Side-chain swaps in a nanobody against a DUF3567 protein

A tyrosine on one of the target's strands sits against the nanobody's CDR2 loop and is the landmark of this site. The target is a DUF3567 domain-containing protein from Betaproteobacteria.

Target sequence: MNIIYASDNYYVVEYPAQHGYELVDKRVQRGTFFQGDVADRFARSLQDAVAAEPSEERVDEFLGSFEILLNQPLVVH

Starting nanobody: QLQLVESGGGLVQPGGSLRLSCEASGFTVSSRLMGWYRQAPGKQRELVAFIDSDGSIFYADSVKGRFTISRDNAKNTVYLQMNSLRPEDTAIYYCATSLRSGGLLLEEDFYWGKGTPVTVSS

Backbone model:
């Protein structure tokens, strides 16, 4: 596993053996692990966000939105 | 010139303790992300712990509660206190720093020490 992104608010840790990532929210020291298609989409979206405008504010905005999506329960009905 | 010199590795029995040291030259350890990595035979190098310039700390799940990272700015040194050691902790331990101050951290942008071997065996 490796750290691949660091900012004031987040760390992103890569788990190559598990083909996954952990998004770490530094304020609450909470990590959310994800893999599979979600991890593949995340990796592409992170690369796109960094390439388009390599600012920590923009990347943190992306990570914050992604963290919300990861933690939303599935709504039945 | 940047230098990272690890020390404190050795042979220890299971349940034992070691303290690793990483003395830095050419930069201030408080100004960069400083990390400990390890590589066991036949495995990929893996992050063990890091301490960032703002004092934020991360531990791998496999070492939480057993290992403690710290730094001494007066000695320009980062430590890894390793307690309750297990045979699976056997590896070469590397001190490393990112050459970037933040953002995307590519492995090729890390500066690595030479490593200090740790063997946990009966």
């Amino acid at each position: 596993m490796n750290i691949i992104y660091a900012s004031d608010n987040y760390y992103v840790v890569e788990y190559p053996a598990q083909h996954g990532y952990e998004l770490v929210d530094k304020r609450v020291q909470r990590g959310t692990f994800f893999q599979g298609d979600v991890a593949d989409r995340f990796a592409r979206s992170l690369q796109d966000a960094v390439a388009a405008e390599p600012s920590e504010e923009r990347v943190d905005e992306f990570l914050g939105s992604f963290e919300i999506l990861l933690n939303q329960p599935l709504v039945v009905h | 010139q940047l230098q990272l010199v690890e020390s404190g590795g050795g042979l220890v029995q299971p349940g034992g303790s070691l303290r690793l040291s990483c003395e830095a030259s050419g930069f201030t350890v408080s100004s960069r992300l400083m990390g400990w990595y390890r590589q066991a035979p036949g495995k990929q190098r893996e992050l063990v712990a890091f301490i960032d310039s703002d004092g934020s700390i991360f531990y791998a799940d496999s070492v939480k509660g057993r290992f403690t990272i710290s730094r001494d700015n007066a000695k320009n040194t980062v430590y890894l206190q390793m307690n309750s050691l297990r045979p699976e902790d056997t590896a070469i331990y590397y001190c490393a720093t990112s050459l970037r101050s933040g953002g995307l951290l590519l492995e090729e942008d890390f500066y690595w020490g030479k490593g200090t071997p740790v063997t946990v065996s009966s």

All structures and effects here were computed, and none was confirmed by experiment. Numbering runs sequentially along each chain, with no antibody scheme.

At the start, binder F50, D52 and S56 surrounded that tyrosine, target Y11, while CDR3 made backbone hydrogen bonds to target I4 and A6. Each round modified the working design, meaning the best one so far.

Round 1 tried L33N+G103S+L104F. Binder L33 grazed target I3 and A6, G103 hydrogen-bonded through its backbone to target A6 and E56, and L104 brushed target I4, Y5 and V50. The short version: likely no change in binding, so the starting design stayed. S103 added a bond to target A6 and F104 rested on target Y5, V50 and V59, but N33 had no lasting partner. Gains and losses may have cancelled.

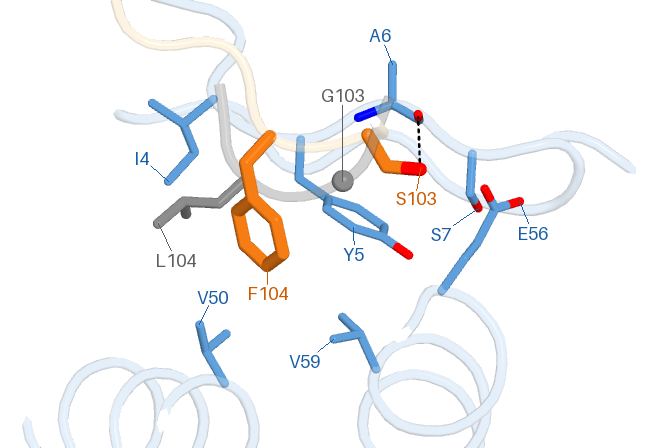
G103S+L104F near target Y5, A6, V50 and E56, with old side chains gray, new ones orange and target residues blue. Only one of the repeated predictions is pictured each time, with dashes for its possible hydrogen bonds; the text counts only contacts that most of the models share.

Round 2 altered the binder by G102S+L104M. G102 had only skimmed target A6 and E56, and L104 lay loosely by target Y5 and V50. The predicted grip tightened, and this became the working design. S102 hydrogen-bonded to target E56, and M104 settled against target Y5 and V50. A hydroxyl suits a carboxylate and flexible methionine suits a hydrophobic patch, so either swap could have helped.

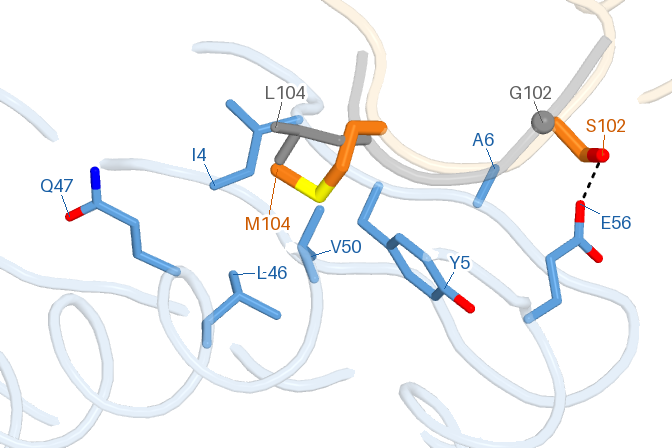
G102S+L104M beside target Y5, V50 and E56.

Round 3 made D54G in CDR2, where the aspartate formed a salt bridge with target K26. In the prediction, this form performed worse than the working design and was dropped. Glycine kept no stable contact, and although binder Y37 picked up target N2, that apparently did not repay the lost charge pair.

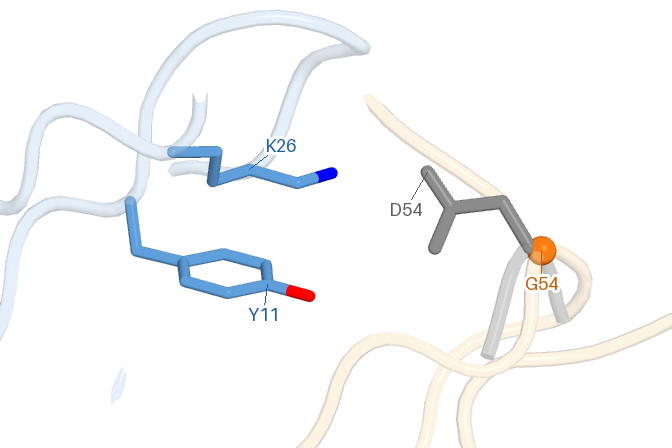
D54G with target Y11 and K26.

Round 4 combined D52V+S102Y+F110V. Binder D52 lay against target Y11 and hydrogen-bonded to it, S102 bonded to target E56, and F110 grazed target I3. Predicted affinity was severely compromised. The variant could not be placed reliably, so losing those two hydrogen bonds is only a plausible cause.

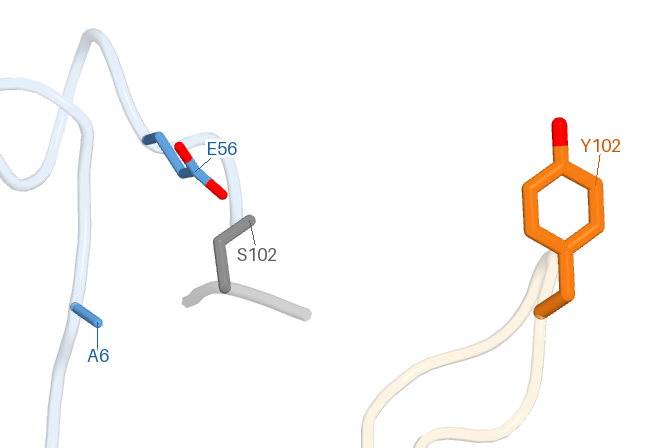
S102Y laid onto the earlier design's pose, near target A6 and E56.

Round 5 tried M104W+F110L, replacing the methionine on target Y5 and V50 and the phenylalanine near target I3. Put simply, the binder was expected to stick far less tightly. No dependable complex emerged. Tryptophan may be too bulky for the patch, though F110L could share the blame.

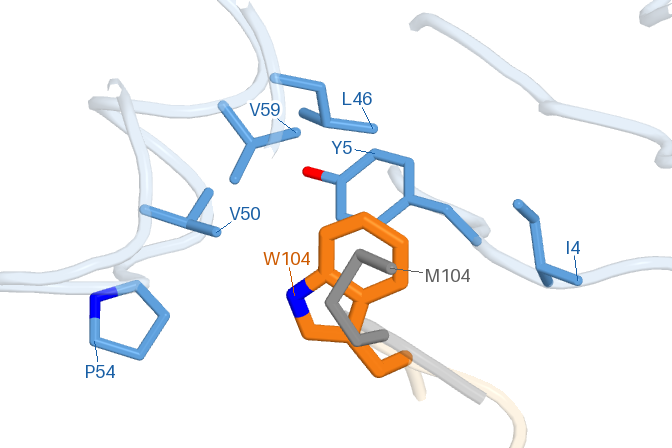
M104W among target Y5, L46, V50 and V59.

Round 6 made S101R at a CDR3 position with no regular target partner. In short, predicted binding did not change, and serine stayed. Arginine found no partner either, which probably explains the indifference.

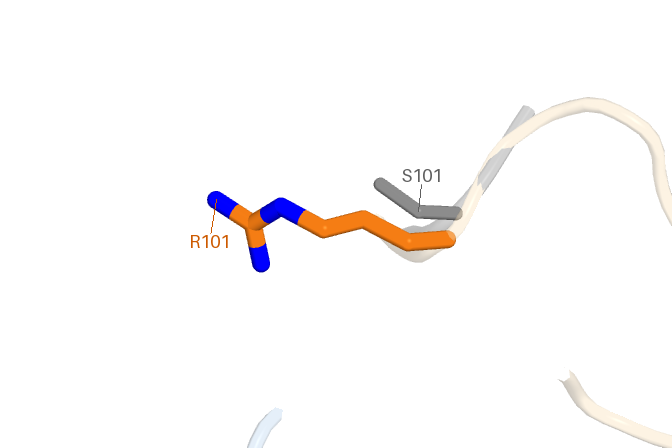
S101R, with no target residue close enough to draw.

Round 7 introduced F58V in CDR2, where the ring lay on target V13 and V24. The modelled grip loosened, so F58 stayed. Valine touched target Y11 instead, and was presumably too short to cover those two strand valines.

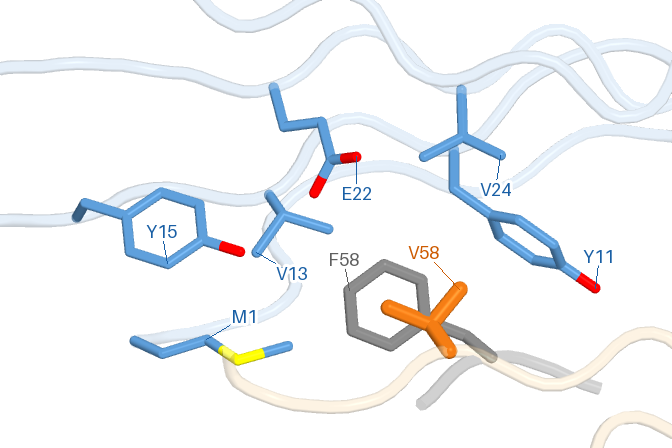
F58V facing target Y11, V13 and V24.

Round 8 tried L105F in CDR3. The leucine lay along target I3, I4 and Y5, with a backbone hydrogen bond to I4. This form was predicted to outperform the working design and replaced it. F105 kept the bond and leaned on target I3, I4 and A6, while binder Y37 gained a hydrogen bond to target N2. The broad ring probably covered the strand more fully.

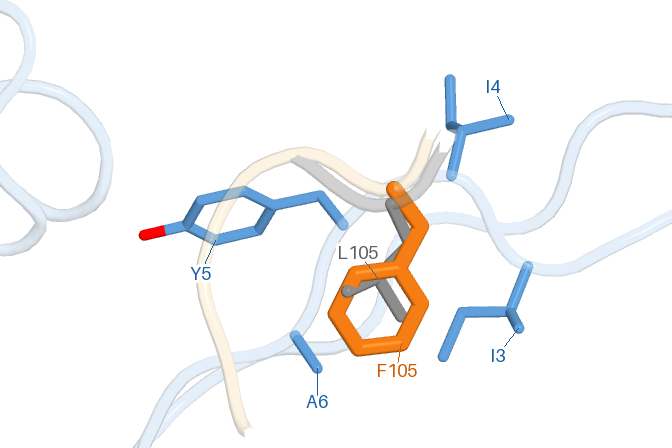
L105F along target I3, I4, Y5 and A6.

Round 9 made S56D, changing a CDR2 serine that rested on target Y11. Computed affinity fell sharply, and the swap was set aside. D56 made a backbone hydrogen bond to target Y11, and both it and binder D52 formed salt bridges with target K26. However, binder D54 now sat near target D8, so repulsion between acids may have outweighed those gains in this background.

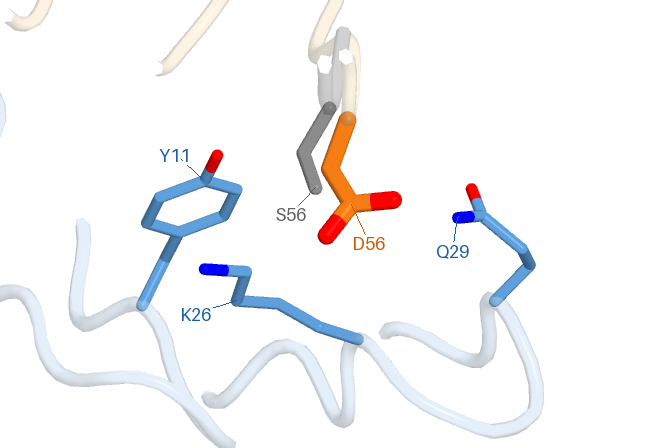
S56D near target Y11, K26 and Q29.

Round 10 tried D52Y, at the aspartate that touched and hydrogen-bonded to target Y11. Simply put, the modelled binder stuck far less tightly. It had no trustworthy placement, as with the variant carrying D52V, suggesting that this spot needs a small polar side chain.

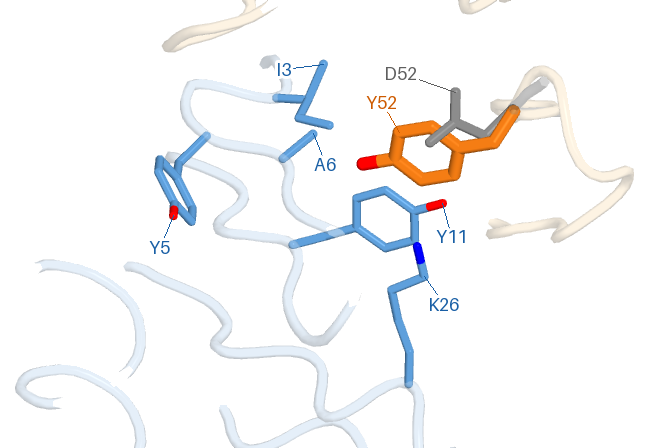
D52Y laid onto the earlier design's pose, near target I3, Y11 and K26.

Round 11 paired S56D+R100K. Binder S56 rested on target Y11, while R100 had no lasting contact. The short version was a prediction of worse binding, and neither swap was kept. D56 again engaged target Y11 and K26, and K100 stayed unpartnered. Binder D54 lost its bridge to target K26 and approached target D8, so repulsion was again a possible cost.

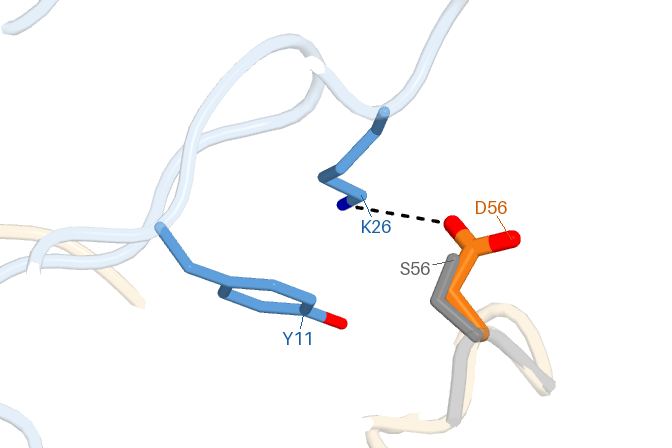
S56D beside target Y11 and K26.

Round 12 altered the binder by M104F+F105I. M104 had covered target Y5 and V50, and F105 target I3, I4 and A6. The predicted grip loosened greatly. F104 additionally reached target L46 and V59, but I105 retained only the backbone bond to target I4. Lost packing at 105 seems the likelier cause, since F104 appeared in the neutral first round, but neither swap was tested alone.

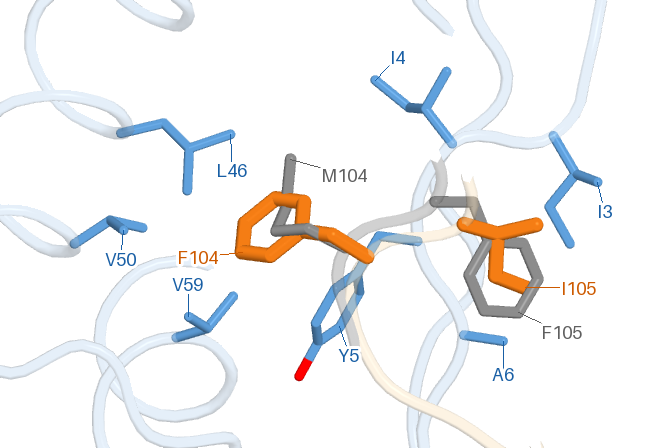
M104F+F105I against target I3, I4, Y5, L46 and V50.

Round 13 made G103W, at the glycine whose backbone bonded to target A6 and E56. This form was computed to perform far worse than the working design. No credible arrangement was found. Serine had been tolerated here alongside other swaps, so the likely problem was bulk where the chains run close.

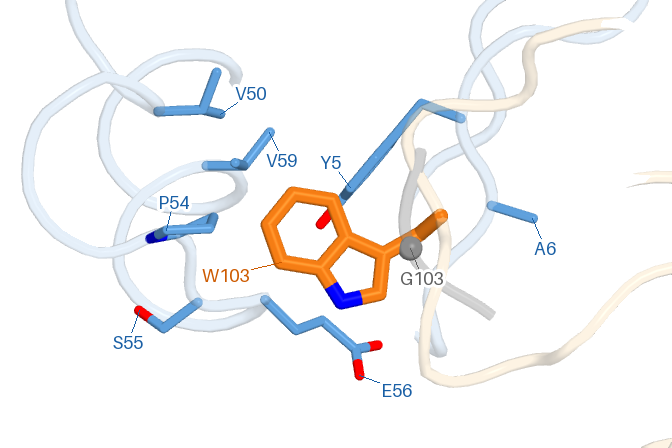
G103W near target Y5, A6 and E56.

Round 14 combined R32Y+S56D+R100K. Of the old residues, only S56 held a steady contact, with target Y11. Predicted affinity improved, and all three swaps entered the working design. Binder D52 and D56 bridged to target K26 and binder D54 sat near target D8, just as in round 11. R32Y was the only difference from that round, so it turned this combination around. Yet Y32, in CDR1, had no stable target partner, and the contacts do not explain its effect.

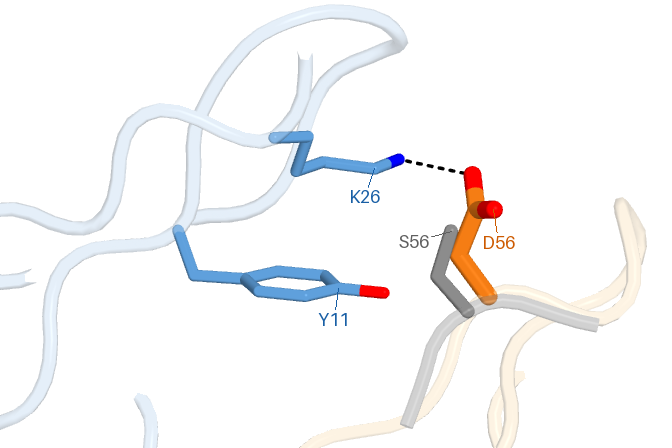
S56D with target Y11 and K26.

Round 15 tried S98A, at a CDR3 serine with no persistent target contact. Put simply, the binder was predicted to stick more tightly, and the swap was kept. Alanine also stayed off the target, although binder E46 came to rest on target M1. An indirect effect on loop shape is possible.

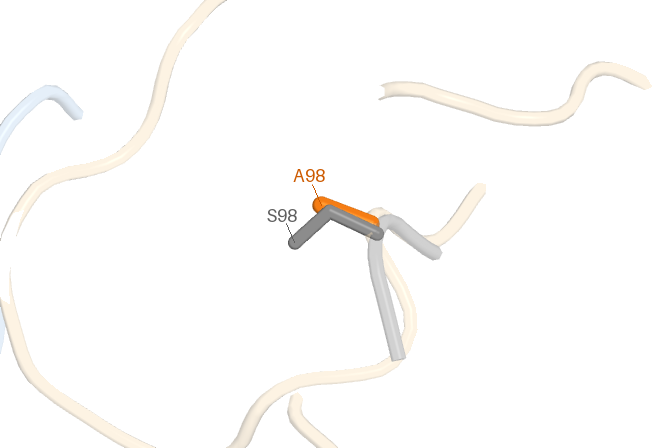
S98A, with no target residue near enough to show.

Round 16 made S102E+M104D, replacing the serine bonded to target E56 and the methionine on target Y5 and V50. In short, much worse binding was predicted, and the working design stood. The complex could not be modelled with confidence. One acid probably repelled target E56 while the other faced a hydrophobic patch, though their effects were not separated.

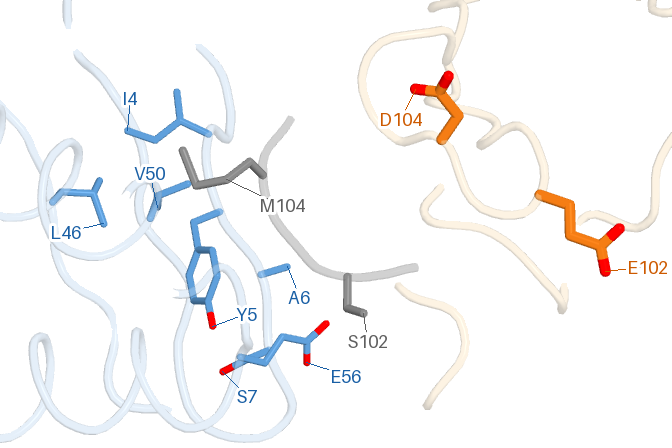
S102E+M104D laid onto the earlier design's pose, near target Y5, V50 and E56.

The best design overall came from round 15 and carried R32Y+S56D+S98A+R100K+G102S+L104M+L105F. It was predicted to bind far better than the start, with a confidently modelled interface.

Final sequence: QLQLVESGGGLVQPGGSLRLSCEASGFTVSSYLMGWYRQAPGKQRELVAFIDSDGDIFYADSVKGRFTISRDNAKNTVYLQMNSLRPEDTAIYYCATALKSSGMFLEEDFYWGKGTPVTVSS

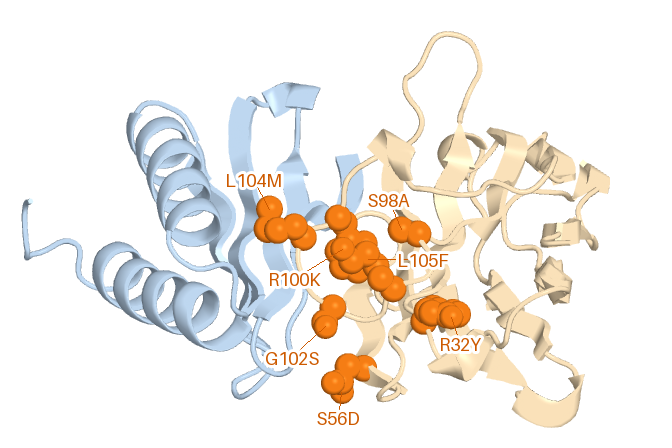
The whole final complex, with the target pale blue, the binder pale orange and side chains that differ from the start as orange spheres.

In CDR3, the predictions favor a small hydrogen-bond donor at 102 for target E56, a very small residue at 103, a flexible hydrophobe at 104 for target Y5 and V50, and an aromatic ring at 105 over target I3 to A6. The backbone bonds from 103 and 105 anchor that stretch, while framework Y37, E46 and L47 hold the target's N-terminus.

In CDR2, they favor phenylalanines at 50 and 58 over target I3, Y11, V13 and V24, and aspartate at 52 for target Y11 and K26. Binder D54 beat glycine while it held its salt bridge, and D56 was accepted only alongside Y32 and K100. Y32 and A98 show that positions without steady contacts can matter too. The predictions argue against bulk at 52 or 103 and a shorter side chain at 58. Less certainly, because those swaps came in pairs, they also disfavor isoleucine at 105, tryptophan at 104, and acids at 102 and 104.